The target is a nucleotidyltransferase domain-containing protein from Aeromonas veronii.

Target sequence: MFTAEINELLDALVQDVQGIASIWLIGSRANGTAKPESDWDFFIFGDCSVSEQIKSKPEFHLDNIDLLVVAKDGTFEKPYGSKKSGDLNDWKWQITTPETATYQSSKCENFAPDGDGFTDGRTPFITETLKAVRVRGT

Starting nanobody, numbered sequentially along the chain: EVQLVESGGGLVQAGGSLRLFCAASGFTASKFSIAWLRQAPGKRREWVALITSDGTIDYADSVKDRFTISRDNAKNTVSLQMNSLKPEDTAIYFCARKLFTRYTLWGQGTQVTVSS

Here is the predicted structure of the unmutated complex.
Amino acid sequence: MFTAEINELLDALVQDVQGIASIWLIGSRANGTAKPESDWDFFIFGDCSVSEQIKSKPEFHLDNIDLLVVAKDGTFEKPYGSKKSGDLNDWKWQITTPETATYQSSKCENFAPDGDGFTDGRTPFITETLKAVRVRGT
Amino acid sequence: EVQLVESGGGLVQAGGSLRLFCAASGFTASKFSIAWLRQAPGKRREWVALITSDGTIDYADSVKDRFTISRDNAKNTVSLQMNSLKPEDTAIYFCARKLFTRYTLWGQGTQVTVSS
Repeated sequence: MFTAEINELLDALVQDVQGIASIWLIGSRANGTAKPESDWDFFIFGDCSVSEQIKSKPEFHLDNIDLLVVAKDGTFEKPYGSKKSGDLNDWKWQITTPETATYQSSKCENFAPDGDGFTDGRTPFITETLKAVRVRGT
Repeated sequence: EVQLVESGGGLVQAGGSLRLFCAASGFTASKFSIAWLRQAPGKRREWVALITSDGTIDYADSVKDRFTISRDNAKNTVSLQMNSLKPEDTAIYFCARKLFTRYTLWGQGTQVTVSS
């Protein structure tokens, strides 16, 4: 259930950027862990021109929106702003239904619940399975 | 080709009314936020009214209660009914498609002139 602004963004992407095959919501917004200030994270699948088109359209360069364009080899990157990249093969991306997928993320669980700004540095990496949801396309 | 085209401008007496139309082609206007803005001679362009995809409407204080924005989905148009017009409403009026804080598509504008 998206706000009007997010639906407008998704529709503008499909309208203005040629070659998008699908857009998937990922991250905390797809997994029920988002806070009000959390970013919106999307994977965009499509042909090789999609990343350059988004880079050339400053209207899509929004501070709280991460548009992660996935190349055919499974690597992905944010085409503007702060660096964000990865590789879906390493993340074990797997489509589970026409509308859903899973992937794995490693987290370092650092703990400082009292707000003193320290962690003890002992938290191991935890691999967790996360979901993604198709929101536009096929 | 994606475009917005304004129409309905003209010369009107102070106290009169005028209806502007913004016709969208190449996309479905009801899926987006559409705004009206205006630019008076020698002044910066200012926002006038907004209608969002979910139907939320907002107005600049200077036109509140005199102007009404509406949408006709069958005709793919957005309208601005302007009542009780004043000479300070004289401007070129533009419609624009909005995405968050940015305008992603502009019409060419229609002149409104309010004579005293």

All structures and outcomes here are computed predictions, not measurements, and real binding may differ.

The first candidate has aspartate in place of Thr101, a CDR3 residue with no steady contact with the target. The predicted effect is positive, and this becomes the working design. Asp101 makes no steady contact either, so the contacts do not explain the gain.

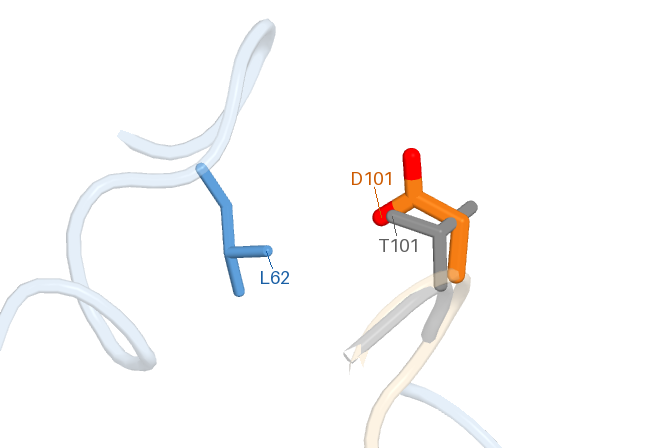
Aspartate in place of Thr101, with the old side chain in gray, the new one in orange and target residue Leu62 in blue. Only one of the repeated predictions is pictured each time, with dashes for its possible hydrogen bonds; some don't hold up in repeat predictions, and the text doesn't count them.

Next comes arginine in place of Lys98, which lies in CDR3 and only grazes the target's Glu8. Predicted binding is about the same, so the working design stands. Arginine keeps both the positive charge and the marginal contact, which probably leaves the target little to distinguish.

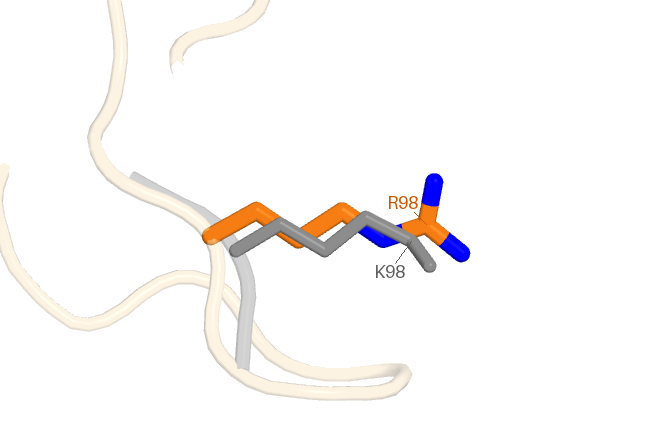
Arginine in place of Lys98, with no target residue near enough to be drawn.

One position along, glutamate is tried in place of Leu99, whose side chain rests against the target's Leu9 and Phe60. The result is a large predicted loss, and leucine stays. The nanobody can no longer be placed on the target with confidence. A likely reason is that a charged group cannot replace leucine's hydrophobic packing, especially among the target's acidic residues.

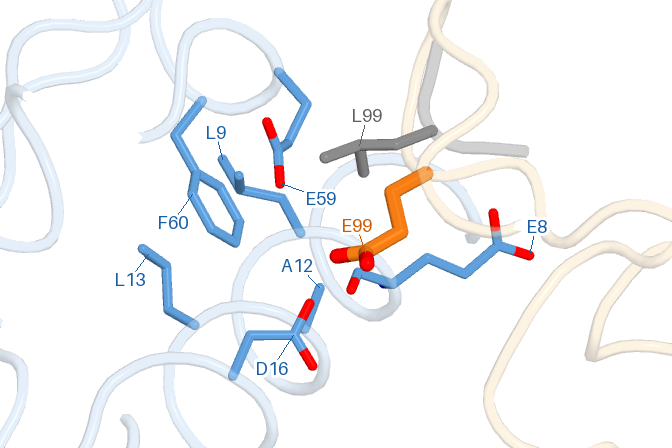
Glutamate in place of Leu99, overlaid on the working design's pose, with target residues including Leu9, Ala12 and Phe60.

Two CDR1 mutations come together: aspartate in place of Gly26 and proline in place of Ser33. The glycine backbone hydrogen-bonds to the target's Gln15, while the serine bonds to the target's Glu8 through both backbone and side chain. The pair is predicted to impair binding and is dropped. Asp26 only brushes Gln15, and Pro33 lies against Glu8 without bonding. The binder's Phe32 gains contact with both target residues, but in CDR2, Ser53 loses part of its hold on Glu8 and Asp54 leaves the target's Ala4. Proline has neither a backbone NH nor a hydroxyl to offer a carboxylate, a plausible cause, although neither mutation is tested alone.

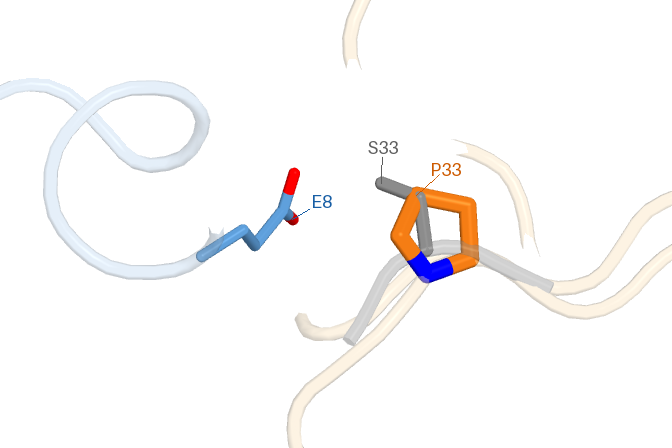
Proline in place of Ser33, beside target residue Glu8.

In CDR3, a candidate combines glutamine in place of Arg97 with glycine in place of Leu99. The arginine forms a salt bridge with the target's Asp16, and the leucine covers its Leu9 and Phe60. The predicted effect is strongly negative, and neither mutation is kept. No reliable pose emerges. Removing a charge pair and a hydrophobic anchor could both contribute, in shares that cannot be separated.

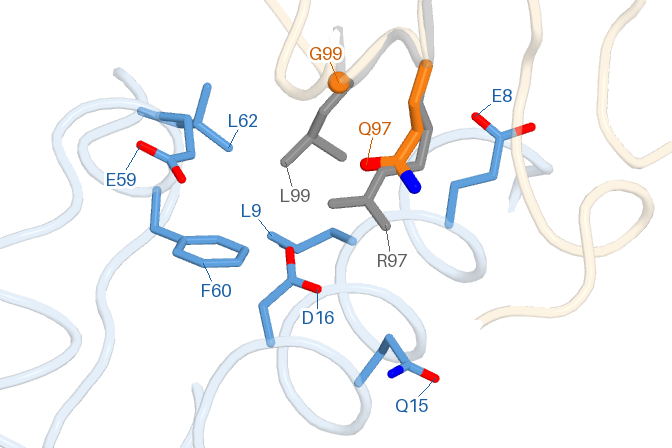
Glutamine in place of Arg97 and glycine in place of Leu99, overlaid on the working design's pose, with target residues including Leu9, Asp16 and Phe60.

Histidine in place of Ser53 changes a CDR2 residue that sits against the target's Glu8 and hydrogen-bonds to it through backbone and side chain. This is predicted to impair binding severely, so serine remains. The position of the nanobody becomes uncertain. The imidazole ring is probably too bulky to reproduce the close bonding of a small hydroxyl.

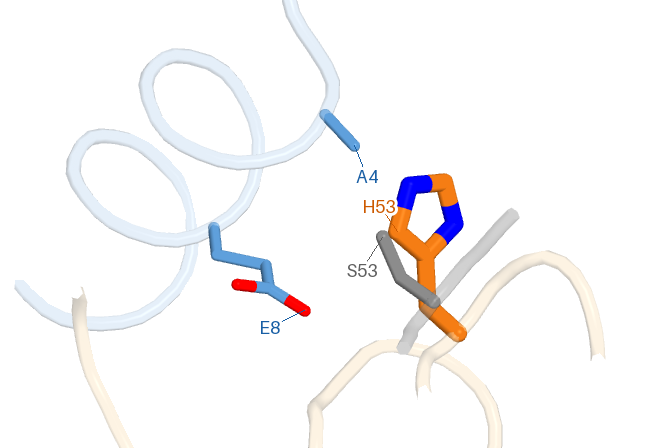
Histidine in place of Ser53, with target residues Ala4 and Glu8.

The next candidate has threonine in place of Ser33, the other serine bonded to the target's Glu8. There is no clear predicted change, and the mutation is not adopted. Threonine preserves the backbone and side-chain hydrogen bonds, suggesting that its extra methyl group fits but adds nothing.

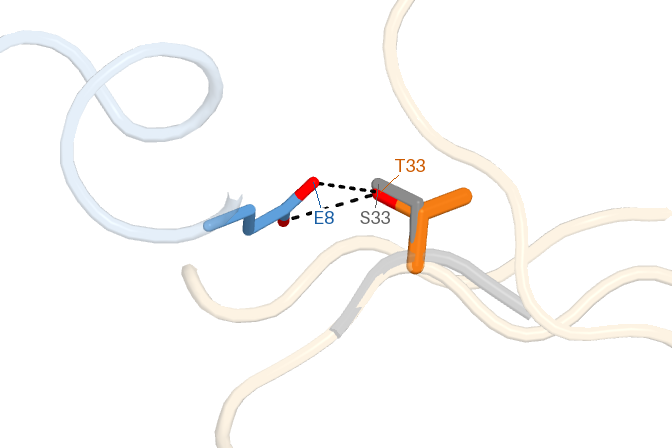
Threonine in place of Ser33, beside target residue Glu8.

Arginine in place of Lys98 returns, now with isoleucine in place of Thr104, also in CDR3. The lysine hardly reaches the target's Glu8, and the threonine leans on its Glu59. Together they give a predicted gain, and both join Asp101 in the working design. The contacts stay as they were. Since Arg98 alone makes no difference, isoleucine is the likelier source, perhaps by fitting better against the nonpolar stretch of Glu59, though a joint effect remains possible.

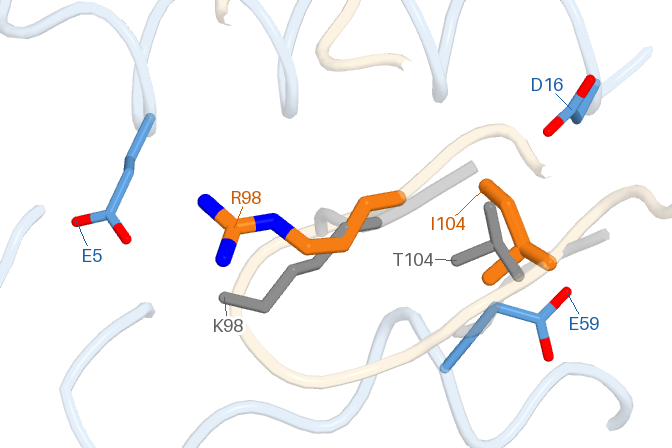
Isoleucine in place of Thr104 and arginine in place of Lys98, with target residues Glu5, Asp16 and Glu59.

Back in CDR1, serine goes in place of Lys31, which lies against the target's Asp11. The predicted effect is negative, and lysine is retained. Ser31 makes only glancing contact with the target's Glu8 and Asp11. A long, positively charged side chain appears to suit this acidic surface better, even without a defined salt bridge.

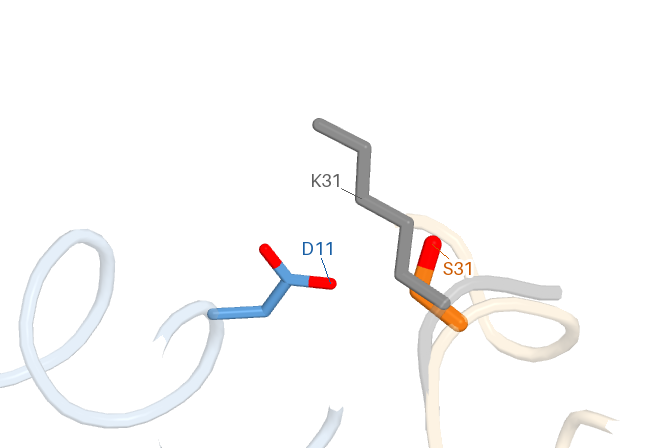
Serine in place of Lys31, beside target residue Asp11.

Serine in place of Lys31 is then paired with lysine in place of Asp101. Of the old residues, only Lys31 has a steady partner, the target's Asp11. This candidate shows a predicted loss and is set aside. Here Ser31 does rest on Asp11. The target's Gln15 exchanges the binder's Gly26 and Phe27 for its Thr28 backbone and Phe32. Phe32 also reaches the target's Glu8, while the binder's Arg102 leaves the target's Glu59. Ser31 alone is already unfavorable, so the part played by Lys101 is unclear.

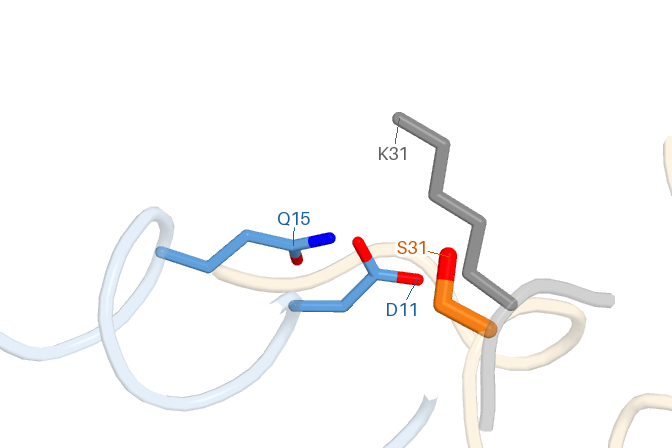
Serine in place of Lys31, with target residues Asp11 and Gln15.

Another pairing puts serine in place of Lys31, the neighbor of the target's Asp11, and methionine in place of Ile34, a CDR1 residue without lasting target contact. A large predicted loss follows, leaving the working design unchanged. Ser31 only skims the target's Glu8 and Asp11, Met34 finds no partner, and the binder's Gly26 loses its bond to the target's Gln15. The loss exceeds that of Ser31 alone, so methionine may disturb the packing that supports the loop.

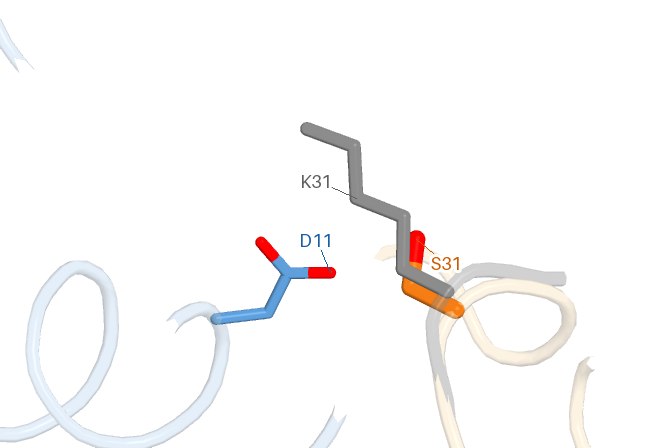
Serine in place of Lys31, shown with target residue Asp11.

Threonine in place of Ser33 is tried on the updated working design, where serine still bonds to the target's Glu8. The predicted effect is neutral, and serine stays. The hydrogen bonds again survive, which likely accounts for the tolerance. The binder's Arg102 loses contact with the target's Glu59 at no evident cost.

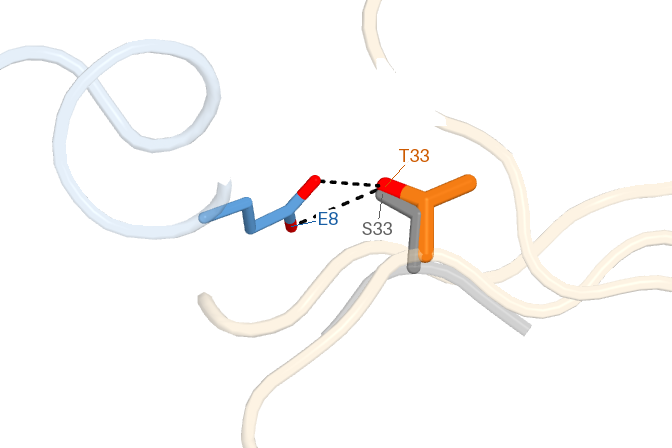
Threonine in place of Ser33, shown with target residue Glu8.

Isoleucine in place of Phe27 alters a CDR1 side chain that packs against the target's Gln15. Predicted binding holds level, and the mutation is not carried forward. Ile27 keeps the contact, and the binder's Phe100 additionally meets the target's Ile65. An aromatic ring seems unnecessary when another hydrophobic group fills the position.

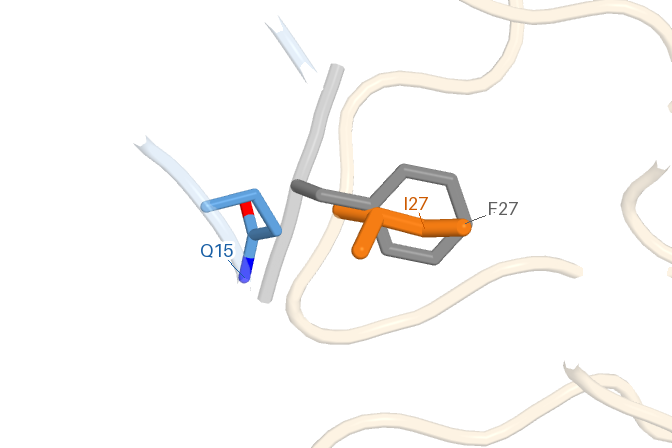
Isoleucine in place of Phe27, beside target residue Gln15.

In CDR2, a candidate carries tryptophan in place of Asp54, which touches the target's Ala4. It is predicted neither to improve nor to impair binding, so aspartate remains. The large ring spans the target's Ala4 and Glu5, and the binder's Phe32 and Phe100 pick up the target's Gln15 and Ile65, respectively. Broader contact does not by itself make a better design.

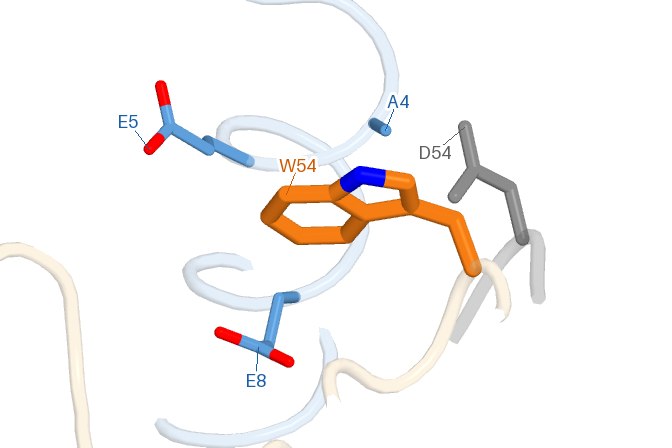
Tryptophan in place of Asp54, with target residues Ala4, Glu5 and Glu8.

Proline in place of Gly26 comes with tyrosine in place of Leu99. The glycine backbone bonds to the target's Gln15, and the leucine now nestles among its Leu9, Ala12 and Phe60. The combination is predicted to impair binding greatly and is discarded. It yields no trustworthy arrangement of the complex. Tyrosine may be too large for the hydrophobic patch and proline may distort CDR1, but neither can be singled out.

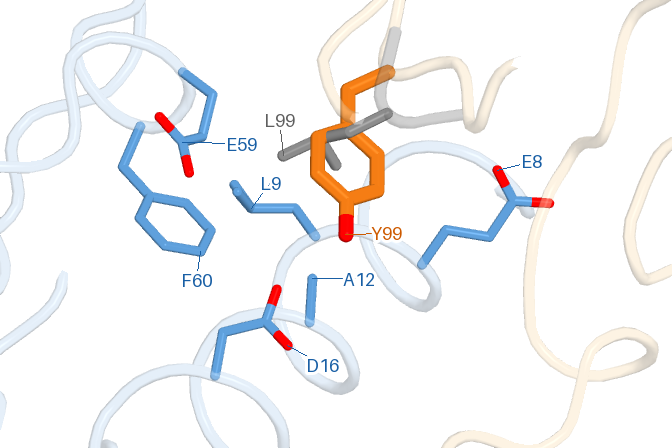
Tyrosine in place of Leu99, with target residues including Leu9, Ala12 and Phe60.

Asparagine in place of Leu99 changes only the side chain facing the target's Leu9, Ala12 and Phe60. The predicted loss is large, and leucine is kept. Asn99 hydrogen-bonds to the backbone of the target's Glu8 but gives up the packing. Because asparagine is close to leucine in size, this points to nonpolar character as a requirement that a new hydrogen bond cannot replace.

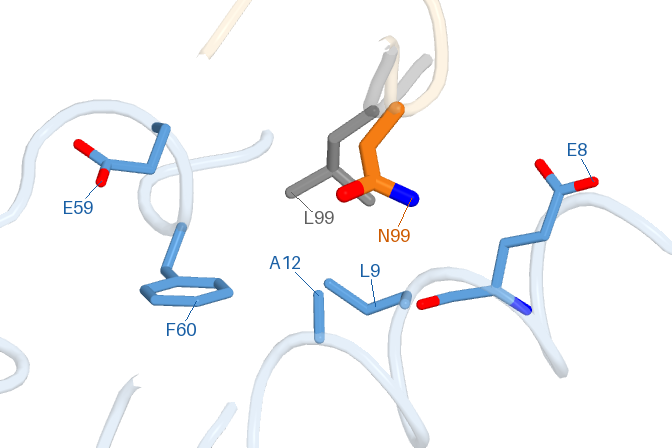
Asparagine in place of Leu99, with target residues including Glu8, Leu9, Ala12 and Phe60.

Leucine in place of Asp54 revisits the CDR2 contact with the target's Ala4. The predicted effect is negative, and the working design stands. Leu54 still touches Ala4, while the binder's Arg102 slips off the target's Glu59. That contact also disappears harmlessly with Thr33, so the contacts leave this loss unexplained.

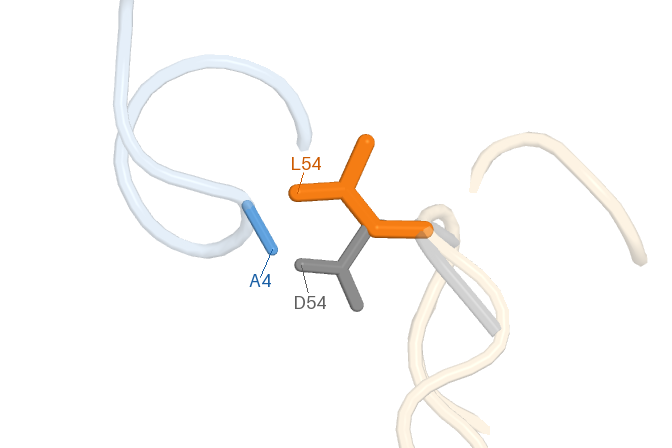
Leucine in place of Asp54, beside target residue Ala4.

The best design overall is the eighth candidate, with aspartate in place of Thr101, arginine in place of Lys98 and isoleucine in place of Thr104. Its predicted gain over the start is large, and its interface is modelled with moderate confidence.

Final sequence: EVQLVESGGGLVQAGGSLRLFCAASGFTASKFSIAWLRQAPGKRREWVALITSDGTIDYADSVKDRFTISRDNAKNTVSLQMNSLKPEDTAIYFCARRLFDRYILWGQGTQVTVSS

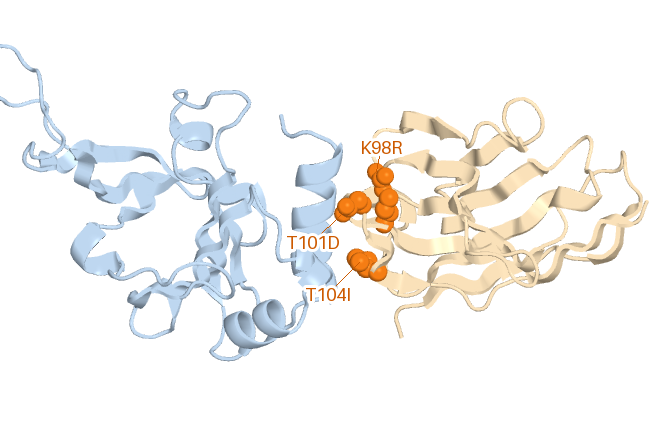
The whole final complex, with the target in pale blue, the binder in pale orange and the side chains that differ from the start as orange spheres.

The predictions favor a binder that covers a small hydrophobic patch and satisfies the acidic residues around it. In CDR3, Leu99 sits on the target's Leu9, Ala12 and Phe60, with Phe100 alongside on the target's Glu5, Leu9 and Leu62. Position 99 appears to need a medium-sized nonpolar side chain: glutamate and asparagine each bring a large predicted loss, as do the pairs containing glycine or tyrosine. The target's Glu8 is best served by small hydroxyl residues with free backbone NH groups, meaning serine or threonine at binder position 33 and serine at 53.

Around this center, the favored design keeps Arg97 paired with the target's Asp16 and Lys31 and Phe32 against its Asp11. The binder's Gly26 backbone and a hydrophobic residue at 27 meet the target's Gln15. Its Arg102 bonds to the backbone of the target's Pro58 and joins Ile104 against the target's Glu59. The predicted gains come from CDR3 mutations that leave the central contacts intact. The predictions argue against shortening Lys31 to serine, particularly alongside Met34, and against histidine at 53, leucine at 54 and the combination of Asp26 with Pro33.